Q: The target is a DUF3232 domain-containing protein: MINEETISSLLKIYKDDEKILNTIERCLISFEEYHSQIYKLEICMKIFSNGNVDKDNYKIKIEELDKSRTTYHNALLGNVNVLNRLAEKNTLPPFYDGKVSQDRPYRREVANGVLQYVEKIVENRS

The starting design is an 83-residue minibinder: SEEERRERLRAEIEEKKEEIRRLIERYERRIEELGGDSRLLKLRLERARIRGENILKELEKMDVLEAAEYAKKRVEDLEELLR

Predicted starting complex, target first:
């Protein structure tokens, strides 16, 4: 679960320090890359299954996308952990208190948690 | 024919690329308008602008079947960020 109040508190505590904004930016970058790989993977799998295409070529694309997706997902989890450590240092609830998992469903849960946080920022500023 | 299908998809991709370029310009204008307001909002908008630029680069590297579907989906993503 994403704790938006923790980020707001950290931004107030560190208002003149770029560390929080830099870490948030790294989270956004990692999520953007993870999200991009997820879209590409889903599209390639659909084309592979339903298209009259070079199956060997798309199988290679799918394998490469699955590896890169995992890399960016792990980067996202690492950046979330930095935010959690800053929260703990300031006696705040963790930014994200979900369990990290190597299984695809749990990794998607973390990514969706960050996405929900970003979407709430967008909705509050529309 | 396959050639006709590919040409139709290429036209769709170019239309979506132009939509993405217009969205990037809207992000740039909003960033310029913020001045020294919220640093978090400014960061979010700058990341959205960069995302748009990266999508354009990604589309140049995709085959026509991938690009057509990817462009449609990513235009929707970029439009949602401006709401």
């Amino acid at each position: 679960m994403i704790n938006e109040e923790t980020i707001s508190s950290l931004l107030k505590i560190y208002k003149d320090d770029e560390k929080i904004l830099n870490t948030i930016e790294r989270c956004l970058i990692s999520f953007e890359e993870y999200h991009s790989q997820i879209y590409k993977l889903e599209i390639c799998m659909k084309i592979f299954s339903n298209g009259n295409v070079d199956k060997d070529n798309y199988k290679i694309k799918i394998e490469e996308l699955d590896k890169s997706r995992t890399t960016y997902h792990n980067a996202l989890l690492g950046n979330v952990n930095v935010l959690n450590r800053l929260a703990e240092k300031n006696t705040l609830p963790p930014f994200y208190d979900g369990k990290v998992s190597q299984d695809r469903p749990y990794r998607r849960e973390v990514a969706n948690g960050v996405l929900q946080y970003v979407e709430k920022i967008v909705e509050n500023r529309s | 024919s396959e050639e006709e299908r590919r040409e139709r998809l290429r036209a769709e991709i170019e239309e979506k690329k132009e939509e993405i370029r217009r969205l990037i310009e809207r992000y740039e204008r909003r960033i310029e308008e913020l001045g020294g307001d919220s640093r978090l909002l400014k960061l979010r908008l700058e990341r959205a602008r960069i995302r748009g630029e990266n999508i354009l680069k990604e589309l140049e590297k995709m085959d026509v079947l991938e690009a057509a579907e990817y462009a449609k989906k990513r235009v929707e993503d970029l439009e949602e960020l401006l709401r």

How does it sit on the target?

A: All structures and outcomes here are computed predictions, untested by experiment. The binder's second helix lies across target E25, L28, I29 and E32. Its third helix covers target Y39, K40, I43 and I47, while binder D63 and E66 reach target Y58 and K61.

Q: Binder R47 forms salt bridges with target E25 and E32, and binder K73 rests on target Y39. Is predicted binding gained or reduced with R47F+K73L?

A: Neither; it's about unchanged, so the start remains the parent sequence, the design that edits build on. The phenylalanine loses the salt bridges but still lies against target L28, I29 and E32, and the leucine adds target I43. A loss and a gain may cancel.

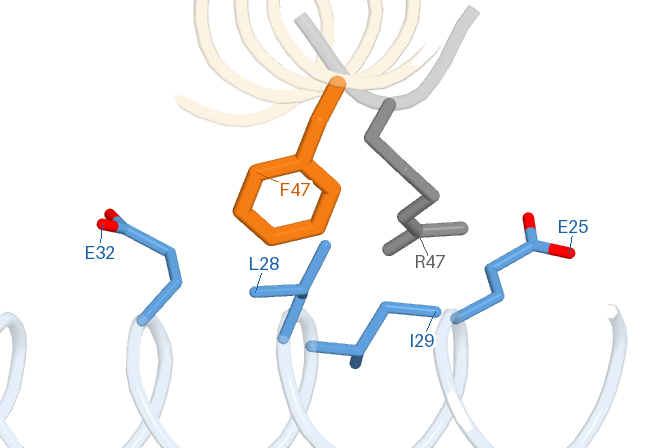
R47F beside target E25, L28, I29 and E32, with the old side chain gray, the new one orange and target residues blue. Dashes in these pictures mark polar contacts in a single prediction; some don't hold up in repeat predictions, and the text doesn't count them.

Q: Binder R30 has no lasting contact, L43 touches target E25, and binder E66 meets target C44, Y58 and K61. Would R30W+L43G+E66W tighten or loosen the modelled grip?

A: Loosen it. The tryptophan at 66 spreads over more surface but loses the salt bridge to target K61, the glycine makes no steady contact, and the binder shifts. The lost charge pair or a glycine-weakened helix could be responsible.

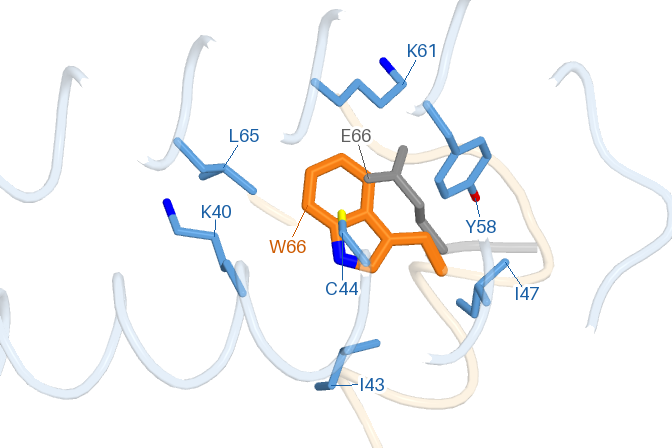
E66W among target K40, I43, C44, Y58 and K61.

Q: Binder R51 leans on target E32, binder E66 pairs with target K61, and binder R83 is free. Does R51F+E66S+R83L retain, exceed or fall short of the parent sequence's predicted binding?

A: It falls far short, with no dependable placement on the target. Serine is probably too short to replace the glutamate, though its effect isn't isolated.

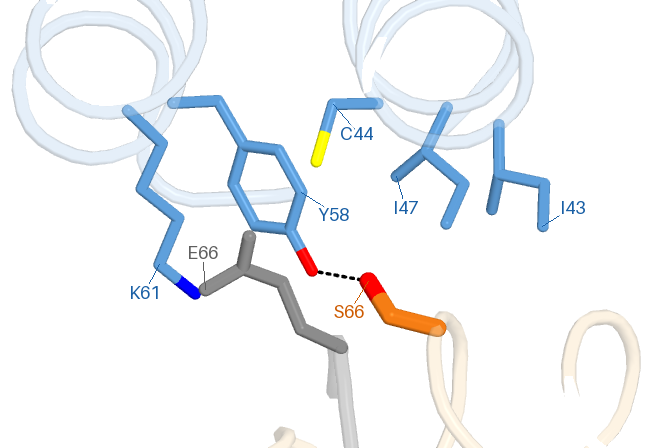
E66S near target I43, C44, Y58 and K61.

Q: Binder Y70 hydrogen-bonds to target S36 and lies against target Y39, K40 and I43. Binder R74 also touches target Y39. Can you tell me whether R30D+Y70L+R74I improves or worsens predicted binding?

A: It worsens it greatly, and no clear binding mode emerges. Since position 30 makes no steady contact, losing the aromatic ring or the long arginine at 74 is the likelier cause.

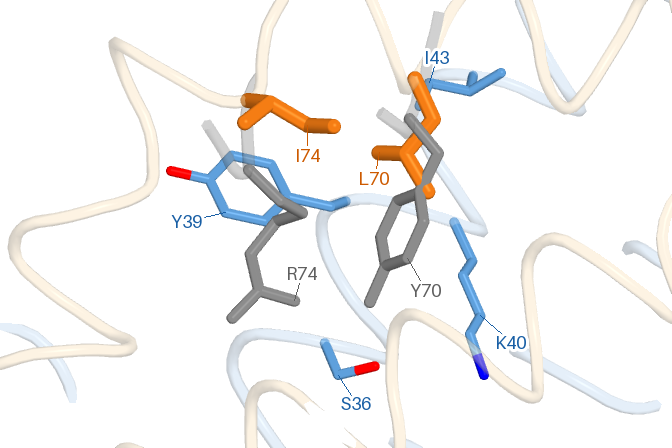
Y70L+R74I overlaid on the earlier pose, with target S36, Y39, K40 and I43.

Q: Binder R39 pairs with target E18, binder D63 with target K61 and Y58, and binder K73 touches target Y39. Is computed binding gained or reduced with R39K+D63I+K73I?

A: Sharply reduced, leaving the binder's position uncertain. Isoleucine cannot make the loop aspartate's salt bridge or hydrogen bond, which may matter, but any of the three edits could contribute.

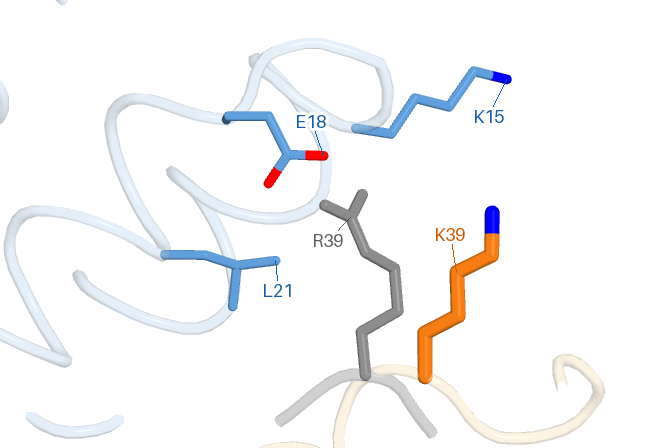
R39K overlaid on the earlier pose, with target K15, E18 and L21.

Q: Would Y70Q+R83S, changing the ring against target Y39, K40 and I43 along with the binder's free end, tighten or loosen the predicted grip?

A: Loosen it greatly; the complex cannot be modelled with confidence. Glutamine can hydrogen-bond but lacks a broad flat face, which suggests that the ring's packing matters.

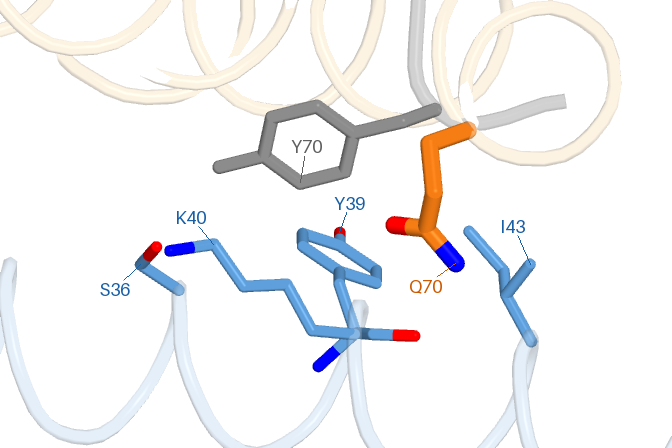
Y70Q overlaid on the earlier pose, with target S36, Y39, K40 and I43.

Q: Binder L65, E66 and R74 contact target I47, K61 and Y39, respectively. Is L65I+E66D+R74Y expected to retain, exceed or fall short of the parent sequence's binding?

A: To fall far short, with no reliable docking. Even conservative edits may cost something: aspartate keeps the charge with less reach, and isoleucine suits a helix less well than leucine. The tyrosine could also be at fault.

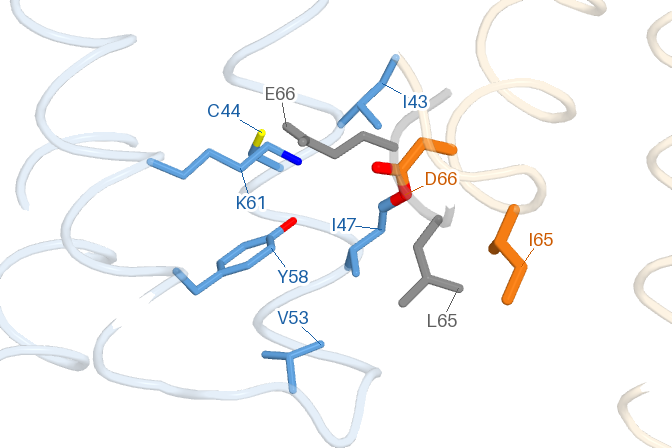
L65I+E66D near target I43, I47, V53, Y58 and K61.

Q: Binder K73 lies on target Y39, while binder E80 has no steady partner. Does K73E+E80D improve or worsen modelled binding?

A: It worsens it badly, and the binder finds no convincing position. A carboxylate at 73 plausibly sits poorly beside the hydrophobic surfaces of target Y39 and I43.

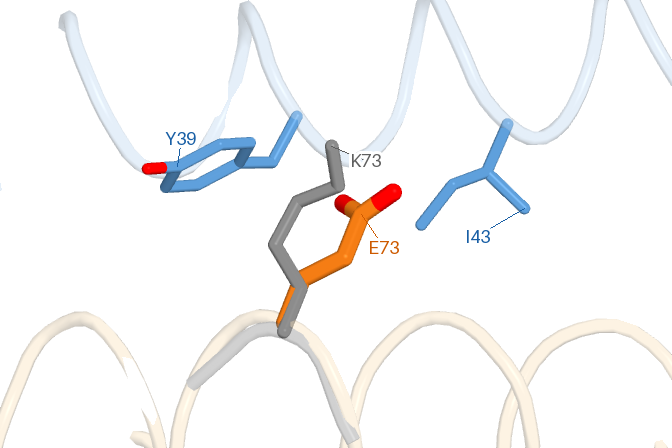
K73E overlaid on the earlier pose, with target Y39 and I43.

Q: Binder L43 touches target E25, and binder K73 target Y39. Is predicted binding gained or reduced with L43V+K73M?

A: Gained, and this variant becomes the parent sequence. Valine keeps the contact with target E25, while methionine spans target Y39 and I43. A flexible, uncharged chain seems to suit that patch, although leucine reaches the same pair in a neutral variant, so methionine can't take sole credit.

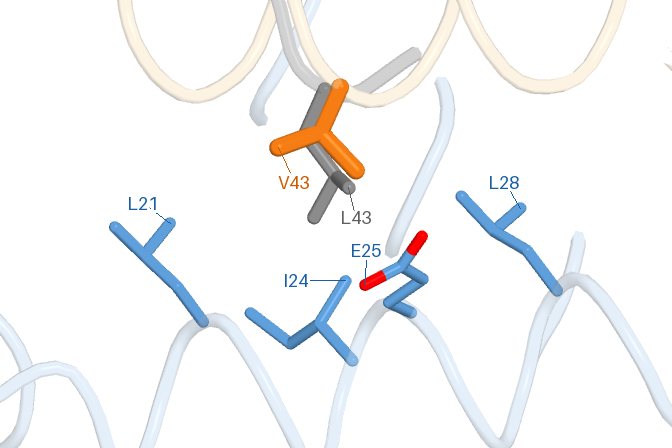
L43V beside target L21, I24, E25 and L28.

Q: Binder R39 now meets target L21 and the backbone of target K15, binder L40 touches target L11, L21 and I121, and binder E46 has no steady contact. Would R39E+L40I+E46I tighten or loosen the modelled grip?

A: Tighten it greatly, making this the parent sequence. The binder shifts: I40 lies on target E4 and E5, and binder V43 leaves target E25 for target E4, I7 and S8. Binder E39 and I46 only graze the surface, so the gain probably comes from the new seating against the target's N-terminal helix.

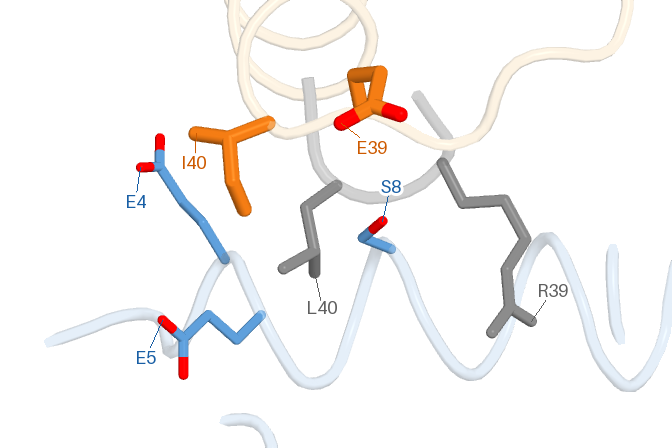
R39E+L40I with target E4, E5 and S8, the old binder overlaid on the new pose.

Q: In this seating, binder K57 pairs with target E33, and binder R74 pairs with target E32 while touching target Y39. Binder L81 makes no steady contact. Does K57E+R74Y+L81A retain, exceed or fall short of the parent sequence's computed binding?

A: It falls short. Tyrosine still touches target Y39, but both salt bridges disappear. This acidic stretch of the target appears to prefer positive partners.

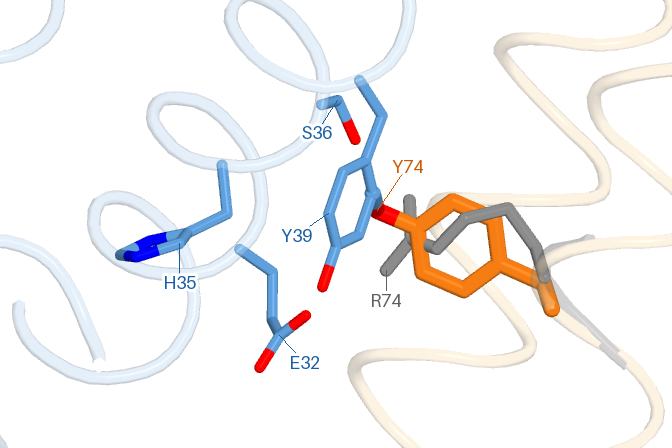
R74Y beside target E32, H35, S36 and Y39.

Q: Binder D63 grazes target Y58 and K61, binder E66 bonds to both, and binder Y70 covers target Y39, K40 and I43. Can you tell me whether D63L+E66R+Y70T improves or worsens predicted binding?

A: It worsens it severely, with no trustworthy arrangement. Arginine would bring positive charge toward target K61, and threonine would cover less than the ring; either could explain it.

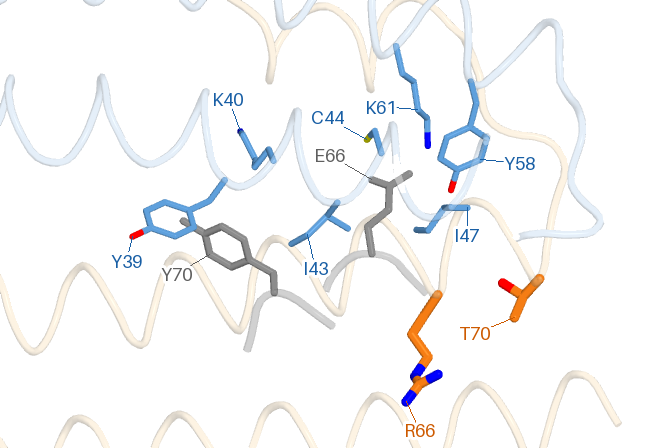
E66R+Y70T overlaid on the earlier pose, with target Y39, K40, I43, Y58 and K61.

Q: Binder S38 has a backbone hydrogen bond to target S8. Binder R47 touches target I2 and L28 and pairs with target E4. Is modelled binding gained or reduced with S38Y+R47V?

A: Reduced. The tyrosine holds no steady contact, and valine keeps only target L28. Both edits give up links to the target's N-terminal region, which likely accounts for the decline.

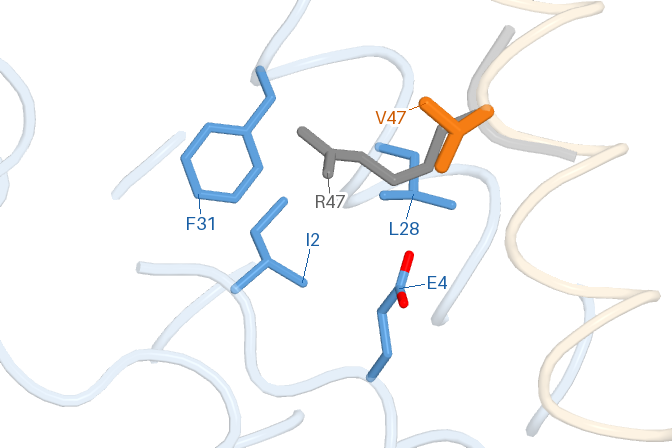
R47V beside target I2, E4, L28 and F31.

Q: Binder S38 also touches target K12, and binder E66 rests on target I43 and C44 besides bonding to target Y58 and K61. Would S38G+E66Q tighten or loosen the predicted grip?

A: Neither, likely, so the parent sequence stays. Glycine keeps the backbone bond, and glutamine still meets target C44 and Y58. Binder D63 takes over the bonds to target Y58 and K61, and binder R49 pairs with target E25, perhaps compensating for the lost charge.

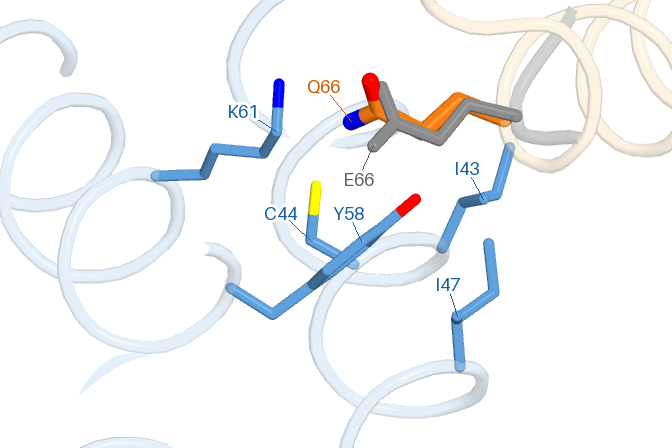
E66Q among target I43, C44, I47, Y58 and K61.

Q: Binder I40 sits on target E4 and E5, and binder Y70 on target Y39, K40 and I43. Is I40T+Y70F expected to retain, exceed or fall short of the parent sequence's binding?

A: To retain it, and the edits aren't carried forward. Threonine only brushes target S8, while phenylalanine keeps the tyrosine's partners and adds target S36. The hydroxyl at 70 looks dispensable, as does isoleucine at 40.

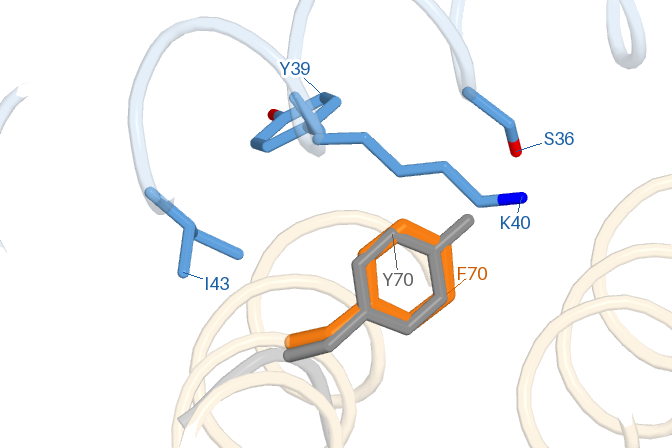
Y70F against target S36, Y39, K40 and I43.

Q: Binder I50 lies on target L28, I29 and E32, binder M62 on target K40, and binder E66 bonds to target Y58 and K61. Does I50N+M62E+E66S improve or worsen computed binding?

A: It worsens it greatly. Asparagine loses the isoleucine's contacts, and serine scarcely reaches the target. A new salt bridge from binder E62 to target K61 apparently cannot make up for the lost packing.

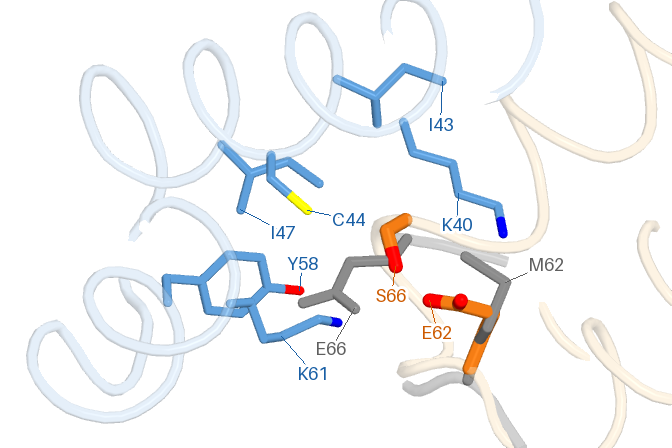
M62E+E66S with target K40, I43, Y58 and K61, the old binder overlaid on the new pose.

Q: Binder Y70 and M73 both touch target Y39 and I43, and binder D77 hydrogen-bonds to target Y39. Is predicted binding gained or reduced with Y70S+M73F+D77W?

A: Greatly reduced. The binder shifts, with serine just brushing target I43, phenylalanine on target H35 and Y39, and tryptophan on target S36. Rings farther along the helix don't seem to replace the one at 70, and may themselves crowd the site.

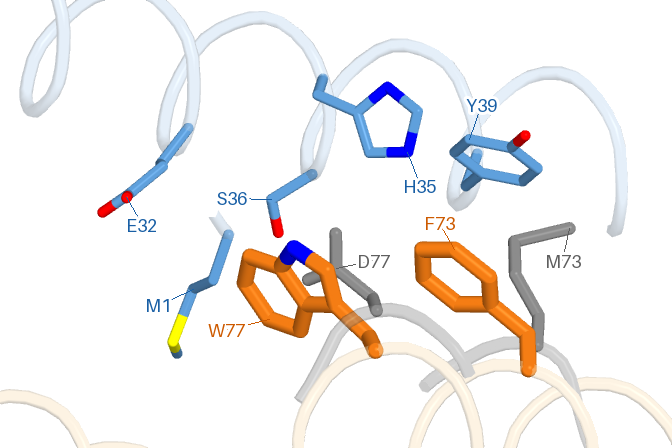
M73F+D77W with target H35, S36 and Y39, the old binder overlaid on the new pose.

Q: Binder E69 touches target I43, and binder R74 links target E32 and Y39. Would E69Q+R74L tighten or loosen the modelled grip?

A: Loosen it greatly, leaving no credible placement. Glutamine roughly preserves glutamate's shape, so suspicion falls on the lost arginine and its salt bridge, though neither edit appears alone.

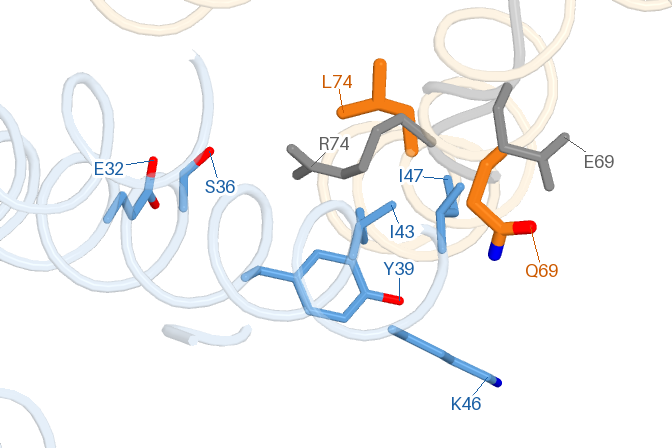
E69Q+R74L near target E32, Y39, I43 and K46.

Q: Which design comes out best overall?

A: It carries R39E+L40I+L43V+E46I+K73M and is predicted to bind far better than the start, with a confidently modelled interface: SEEERRERLRAEIEEKKEEIRRLIERYERRIEELGGDSEILKVRLIRARIRGENILKELEKMDVLEAAEYAKMRVEDLEELLR

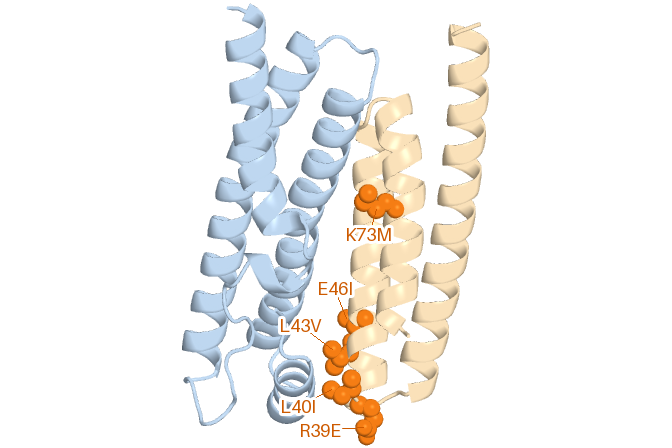
The final complex, with the target pale blue, the binder pale orange and side chains that differ from the start as orange spheres.

Q: What does this target want from a binder?

A: The predictions favor covering target Y39, K40 and I43 with an aromatic ring at binder position 70, either tyrosine or phenylalanine, supported by a hydrophobic chain such as methionine at 73. At binder 66, they favor glutamate or glutamine, long enough to reach target C44 and Y58.

They also favor positive side chains facing the target's acids: binder R44 and R47 at target E4, binder R51 and R74 at target E32, and binder K57 at target E33. Compact hydrophobic residues complete the second helix's fit, with valine at 43 against target I7 and isoleucine at 50 against target L28 and I29.

Because the edits come in groups, individual rules remain inferences. The predictions favor avoiding nonaromatic residues at binder 70, an acid at 73, loss of arginine at 74, a small polar residue at 50, and short, very bulky or positive side chains at 66.